Scientist: The chemistry of this site pulls in two directions. A helix offers greasy footholds, a Phe, a Leu and an Ala, but sets them among Gln side chains, an Asp and a Lys. Beside it run a short strand and loops carrying two Arg. A binder has to cover the oily spots without stranding the polar groups around them. The target is a dual specificity protein phosphatase family protein from the Terrabacteria group, possibly a single domain of it.

Target sequence: MNAVRPWLYIGKYSETLDLIGLQHIGIQAILHLVERVTHPNITVLYLPIEDGVPLAHDLLQQGIDFIKLAYQQQRCLLVACGAGISRSATFAIIALKEIEQCSLWDAYTQVKQQHLDTVPHMALWESLCTHYNEPIPYIKLIRYARIQSSMHKEHP

The binder is a nanobody, numbered here by simple count along the chain.

Starting nanobody: EVQLVESGGGLVRAGGSLRLSCAASLRSLKLITLAMGWFRQDPGKEREFVAAISGSGSSTSYPDSVKGRFTISKDNARNAVYLQMNNLKPEDTAVYYCAVGVGYLDTADAAFYWGQGTQVTVSS

Colleague: One caution applies throughout. The structures are computed, and so are the verdicts on binding, which come from a model that judges predicted interfaces; nothing here is measured, and whether any design really binds is unknown. In the starting model, two nanobody loops do the work: CDR1, around residues 28 to 35, and CDR3, around 102 to 113.

Scientist: Start in CDR3, with Ala110Val. What does a slightly larger side chain do there?

Colleague: Predicted affinity falls a long way, so the starting design remains the running best. Ala110 only grazes the target's Arg36, Thr43 and Val44. The model finds no reliable placement for the Val110 variant, so its new contacts are unknown. A plausible reason is that Val adds greasy bulk beside polar neighbours and brings no hydrogen-bonding group.

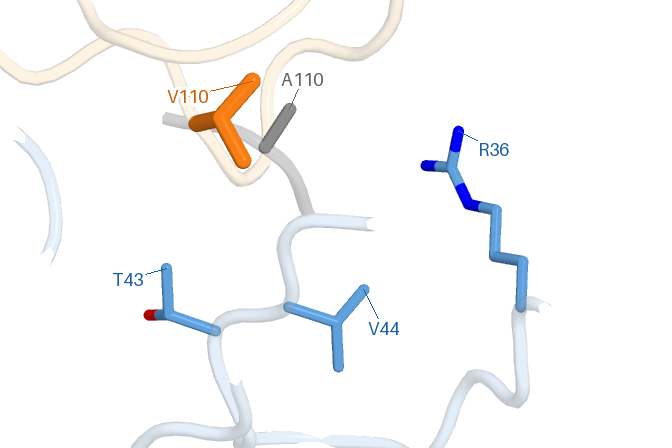
Close-up of Ala110Val, with the old side chain in gray, the new one in orange and the target's Arg36, Thr43 and Val44 in blue. In every panel, a dashed line is a polar contact in that particular model; the text follows the consensus of the predictions, so the two can differ.

Scientist: Next, a pair: Ile32Lys in CDR1 and Gly103Ile in CDR3.

Colleague: Together they are predicted to destabilize the complex severely, and neither is kept. Ile32 lies against the target's Gln61, and its backbone hydrogen-bonds to Asp65. Gly103 makes only slight contact with Leu45 and Gln62. Neither new residue can be placed with confidence. Lys swaps an oily side chain for a charged one, and Ile puts a bulky side chain where Gly has none; either could be the trouble, and this variant can't say which.

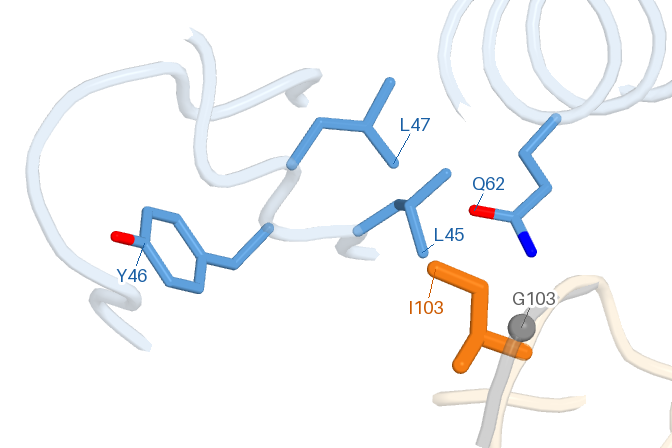
Close-up of Gly103Ile, with the target's Leu45, Tyr46, Leu47 and Gln62 drawn.

Scientist: Phe112 looks central to CDR3. What about Phe112Leu, which stays hydrophobic but drops the ring?

Colleague: It scores far below the running best, which is still the starting design. Phe112 is the broadest contact in that model: it covers the target's Thr43, Phe66, Leu69, Ala70, Gln73 and Arg75, and its backbone hydrogen-bonds to Gln73. With Leu112 the predicted pose is unreliable. The likely reason is that Leu, smaller and not aromatic, fills this broad contact less well.

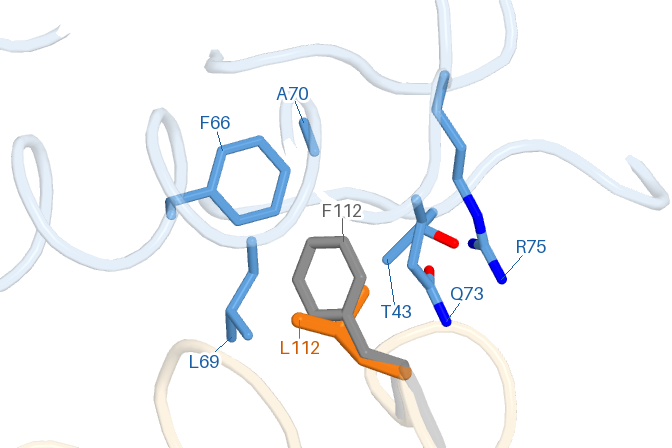
Close-up of Phe112Leu, the variant laid onto the earlier design's pose, with the target's Thr43, Phe66, Leu69, Ala70, Gln73 and Arg75 drawn.

Scientist: Now Thr33Ala in CDR1 combined with Ala111Pro in CDR3.

Colleague: This variant is expected to be a weaker binder, by a clear margin but not a huge one, and the starting design stays in place. Thr33 rests on the target's Gln61 and Gln62 and hydrogen-bonds to Asp65 through both its backbone and its side chain. Ala33 keeps no lasting contact with the target. Residue 111 skims Thr43 and Arg75 as either Ala or Pro. The contacts therefore point to the lost Thr hydroxyl, an inference only, since the two substitutions aren't tested apart.

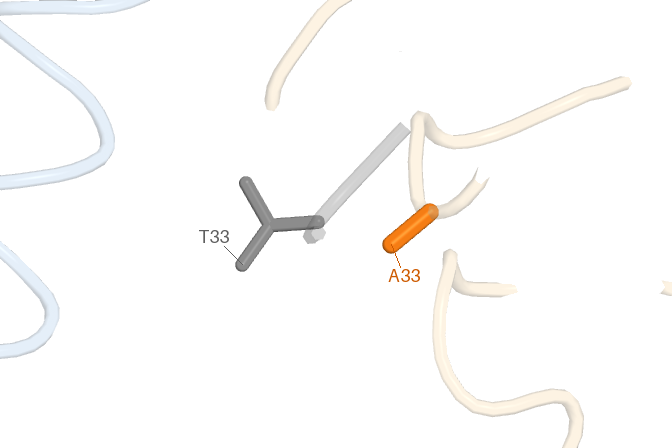
Close-up of Thr33Ala, the old binder laid onto the new pose; no target residue is close enough to be drawn.

Scientist: Position 112 again, this time keeping the ring: Phe112Tyr, together with Ala111Val.

Colleague: Predicted affinity drops sharply, and both substitutions are left out. The running best has Ala111 lightly touching the target's Thr43 and Arg75, next to the broad Phe112 contact. Neither replacement is confidently placed. Tyr adds a polar hydroxyl to a mostly buried-looking ring, and Val adds bulk next door; one or both may be unwelcome, but the pair hides which.

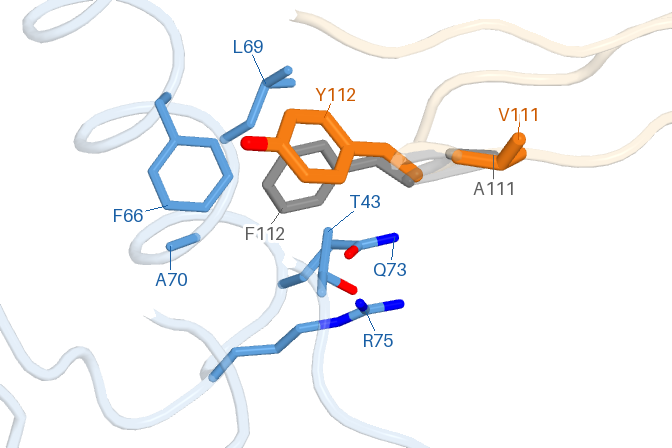
Close-up of Phe112Tyr and Ala111Val, the variant laid onto the earlier design's pose, with the target's Thr43, Phe66, Leu69, Ala70, Gln73 and Arg75 drawn.

Scientist: Back to 110, with a polar side chain: Ala110Asn, paired with Ala35Ser in CDR1.

Colleague: This one scores above the running best, a plain gain, so Ser35 and Asn110 are both carried forward. Asn110's side chain hydrogen-bonds to the backbone of the target's Val44, where Ala110 merely brushed past. Elsewhere, Tyr104 now lies against Arg36, and Asp109 hydrogen-bonds to the Asn41 backbone with its side chain and to Thr43 with its own backbone. There is a price in CDR1: Leu29 loses Gln72, and Leu31 loses Asp65 and Leu69. Residue 35 has no steady target contact before or after, so the new Asn hydrogen bond is the likelier source of the gain, though the pair isn't separated.

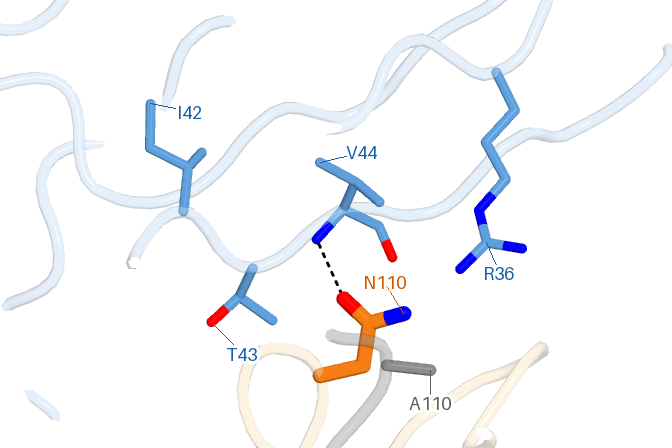
Close-up of Ala110Asn, with the target's Arg36, Ile42, Thr43 and Val44 drawn.

Scientist: With those in place, try Leu29Phe in CDR1 while putting Ala back at 110, so Asn110Ala.

Colleague: The double variant is predicted to bind less well, a plain loss, and the running best keeps Leu29 and Asn110. Phe29 reaches more of the target, touching Lys68, Leu69 and Gln72 where Leu29 has only Leu69. But Ala110 can't make the side-chain hydrogen bond to Val44's backbone and just skims Thr43. Tyr104 also lets go of Arg36, and Tyr113 loses a hydrogen bond to Gln73. Losing the Asn amide may outweigh the wider ring contact, but that needs Leu29Phe on its own.

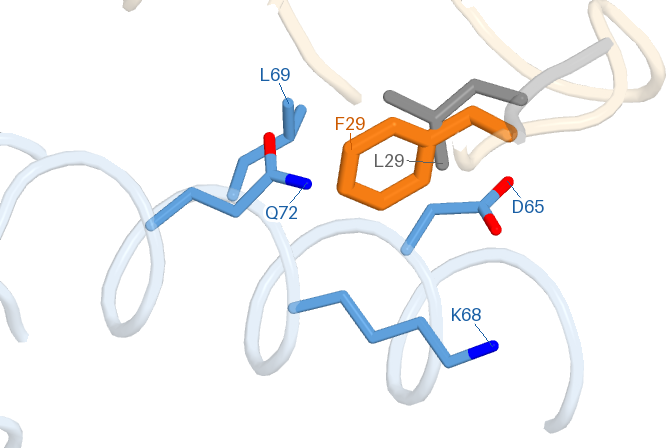
Close-up of Leu29Phe, with the target's Asp65, Lys68, Leu69 and Gln72 drawn.

Scientist: Before that, Leu29Phe with another CDR1 substitution, Leu34Gln?

Colleague: The model expects a much weaker binder, and neither substitution is adopted. In the running best, Leu29 sits on the target's Leu69 and Leu34 on Asp65. The variant has no trustworthy pose, so the replacement contacts can't be read. Gln is polar where Leu is oily, which may not suit position 34, but the pair alone doesn't assign the blame.

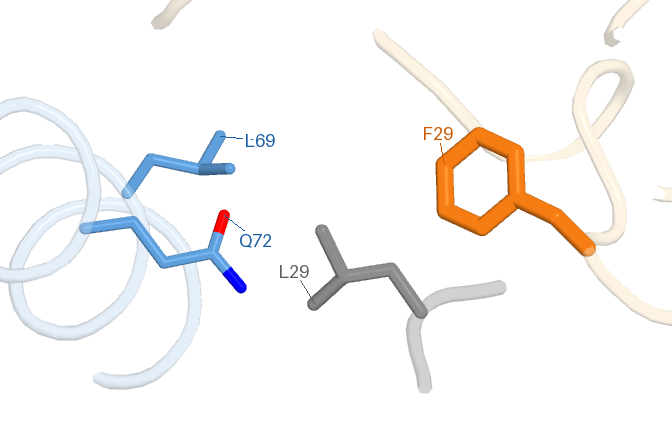
Close-up of Leu29Phe, the variant laid onto the earlier design's pose, with the target's Leu69 and Gln72 drawn.

Scientist: Then Leu29Phe alone, with Asn110 and Leu34 untouched.

Colleague: It is predicted to stabilize the complex, a plain improvement, and Phe29 joins the running best. Leu29 touches only the target's Leu69; Phe29 spreads over Asp65, Lys68, Leu69 and Qln72's neighbouring stretch of helix. It contacts all four residues, Gln72 included, plausibly because a flat aromatic ring covers more surface than Leu. This also clarifies the two previous variants. With Phe29 present, the model prefers Asn110 to Ala110 and strongly prefers Leu34 to Gln34.

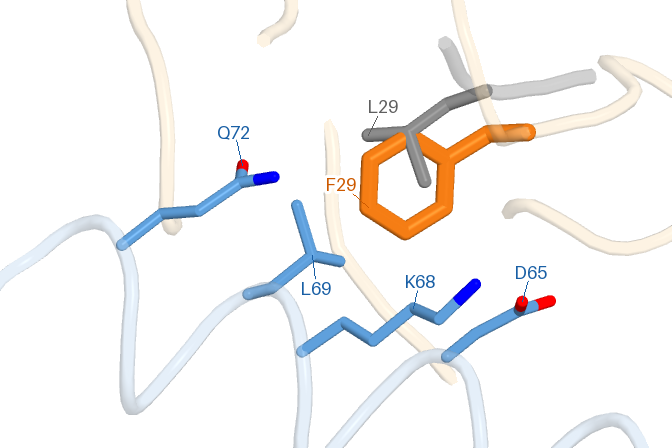
Close-up of Leu29Phe, with the target's Asp65, Lys68, Leu69 and Gln72 drawn.

Scientist: Does a larger ring do more? Phe29Trp.

Colleague: Predicted affinity falls heavily, and Phe29 stays. Its four contacts, Asp65, Lys68, Leu69 and Gln72 on the target, have no dependable counterpart for Trp29. Trp is also aromatic, so its extra size is the likeliest difficulty.

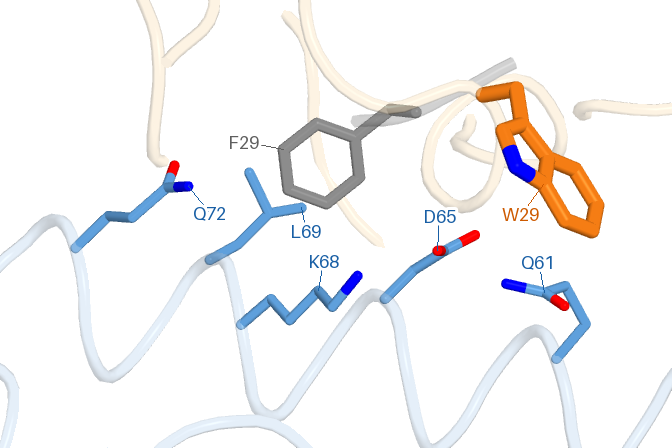
Close-up of Phe29Trp, the variant laid onto the earlier design's pose, with the target's Gln61, Asp65, Lys68, Leu69 and Gln72 drawn.

Scientist: Leave 29 alone and change its surroundings: Ser28Gly with Leu31Phe.

Colleague: The pair is expected to be a stronger binder, again by a plain margin, and Gly28 and Phe31 both enter the running best. Ser28 only brushes the target's Lys68, whereas Gly28 hydrogen-bonds to it through its backbone. Residue 31 has no steady target contact as Leu or as Phe. Gly's flexibility may help the backbone reach Lys68, but the contacts don't show what Phe31 contributes, and the two aren't separated.

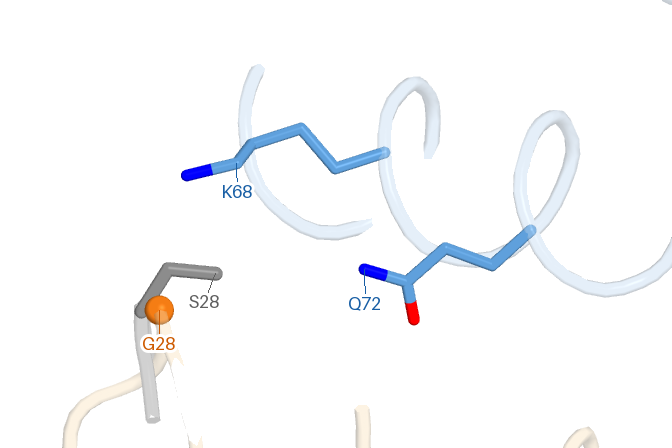
Close-up of Ser28Gly, with the target's Lys68 and Gln72 drawn.

Scientist: Return to the CDR3 ring with the largest aromatic: Phe112Trp.

Colleague: It scores far below the running best, so Phe112 remains. This time the pose is readable. Trp112 still covers the target's Thr43, Phe66, Leu69, Ala70 and Arg75, and trades its packing against Gln73 for a backbone hydrogen bond to that residue. Two other backbone hydrogen bonds vanish: Gly28 to Lys68 and Ala111 to Arg75. The larger ring may disturb its surroundings, though the modest contact changes don't fully explain so large a drop.

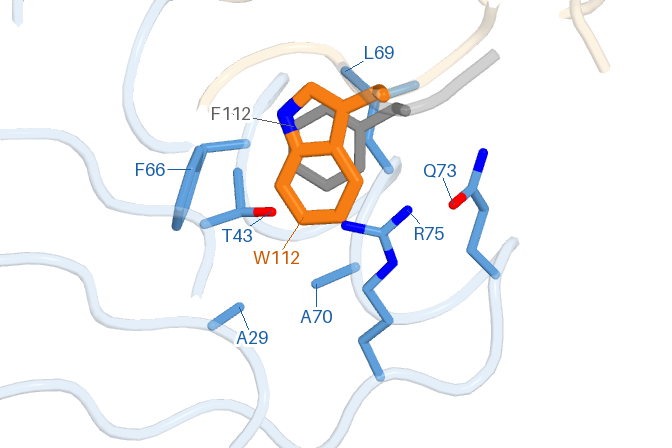
Close-up of Phe112Trp, with the target's Ala29, Thr43, Phe66, Leu69, Ala70, Gln73 and Arg75 drawn.

Scientist: Position 29 faces both Asp65 and Lys68 on the target. What about a positive charge, Phe29Lys?

Colleague: It is predicted to destabilize the complex badly, and Phe29 is retained. The ring's contacts with Asp65, Lys68, Leu69 and Gln72 are given up for a side chain the model can't place reliably. Asp65 might welcome Lys, but a charged chain is probably a poor substitute for an aromatic ring against Leu69.

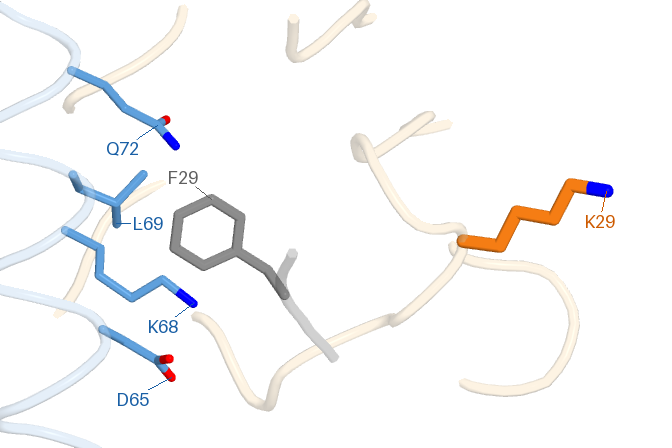
Close-up of Phe29Lys, the variant laid onto the earlier design's pose, with the target's Asp65, Lys68, Leu69 and Gln72 drawn.

Scientist: At the end of CDR3, Tyr113Asn keeps a polar group but removes the ring.

Colleague: The model expects a far weaker binder, and Tyr113 stays. Tyr113 does two jobs: it packs against the target's Leu69 and Gln73, and hydrogen-bonds to Gln72 and Gln73. Asn113 has no confident placement. Asn can still hydrogen-bond, so the missing aromatic surface is a reasonable suspect.

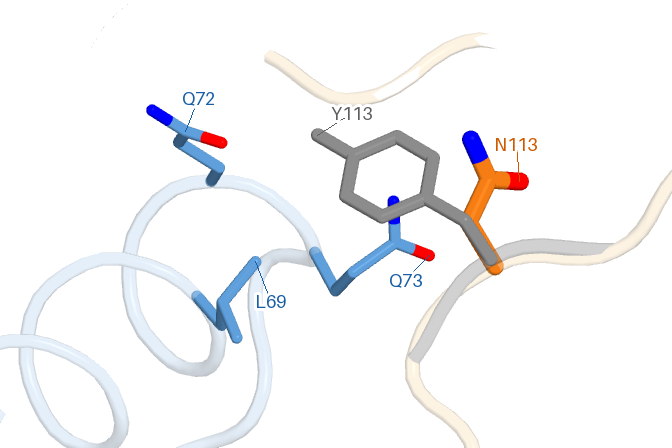
Close-up of Tyr113Asn, the variant laid onto the earlier design's pose, with the target's Leu69, Gln72 and Gln73 drawn.

Scientist: Another pair: Phe29Val in CDR1 and Asp109Thr in CDR3.

Colleague: Predicted affinity collapses relative to the running best, which keeps Phe29 and Asp109. Besides the Phe29 contacts, this variant puts at risk Asp109's side-chain hydrogen bond to the target's Asn41 backbone and its backbone hydrogen bond to Thr43. Neither new residue is placed reliably. Val is smaller than Phe, and Thr lacks Asp's charge; either change could hurt, and their shares are unknown.

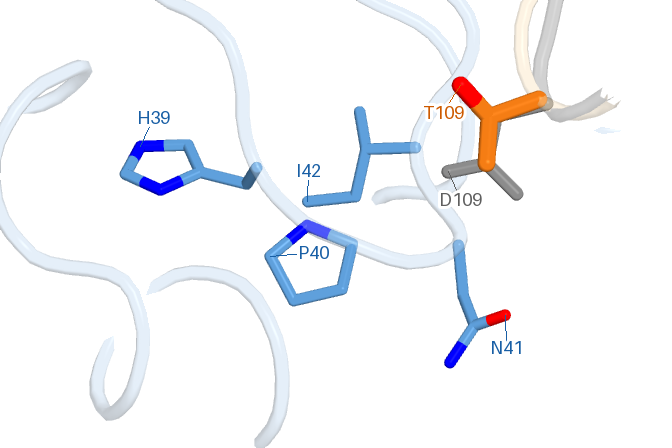
Close-up of Asp109Thr, the variant laid onto the earlier design's pose, with the target's His39, Pro40, Asn41 and Ile42 drawn.

Scientist: And the opposite charge at 29, Phe29Asp?

Colleague: It too scores far below the running best, and Phe29 holds its place. The ring's four target contacts have no reliable replacement. Asp is short and charged, so it probably can't cover Leu69 as Phe does, even with Lys68 close by.

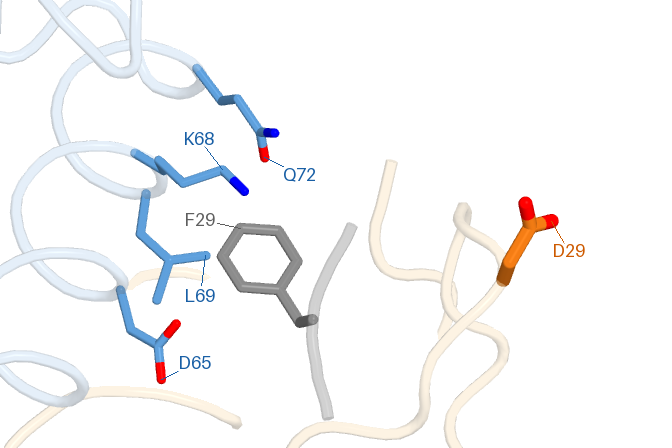
Close-up of Phe29Asp, the variant laid onto the earlier design's pose, with the target's Asp65, Lys68, Leu69 and Gln72 drawn.

Scientist: So which design stands at the end?

Colleague: The one carrying Ser28Gly, Leu29Phe, Leu31Phe, Ala35Ser and Ala110Asn. Its predicted affinity is far above the starting design's, and its modelled interface is confident.

Overall best nanobody: EVQLVESGGGLVRAGGSLRLSCAASLRGFKFITLSMGWFRQDPGKEREFVAAISGSGSSTSYPDSVKGRFTISKDNARNAVYLQMNNLKPEDTAVYYCAVGVGYLDTADNAFYWGQGTQVTVSS

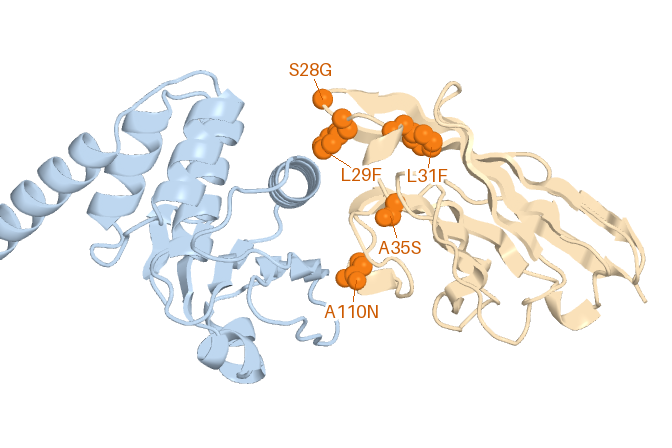
The whole final complex, with the target in pale blue, the binder in pale orange and the side chains that differ from the start as orange spheres.

Scientist: What does this target want from a binder, then?

Colleague: The predictions favor aromatic rings of the right size over the helix. At 112, Phe is preferred: Leu and Trp each cost a great deal alone, while Tyr fails only in company with Ala111Val, so its own effect is open. At 29, Phe beats Leu, and Trp, Lys and Asp are all much worse; Val is untested alone. Tyr113 should keep its ring and hydroxyl, since Asn is a poor stand-in.

Around those rings, the predictions favor well-matched polar groups. Asn110 reaches the target's Val44 backbone and, with Phe29 present, is preferred to Ala; Val at 110 does badly in the starting design. Thr33 and Asp109 are worth keeping for their hydrogen bonds, though both were changed only alongside something else. Leu34 should stay oily rather than become Gln.

Other lessons are looser. Gly28 and Phe31 help as a pair, and Ser35 arrives with Asn110, so their separate values are unknown. Ile32Lys and Gly103Ile are best avoided together. The general warning is against charge at 29, oversized rings at 29 or 112, and trading away a side chain that already fits both the greasy and the polar parts of this surface.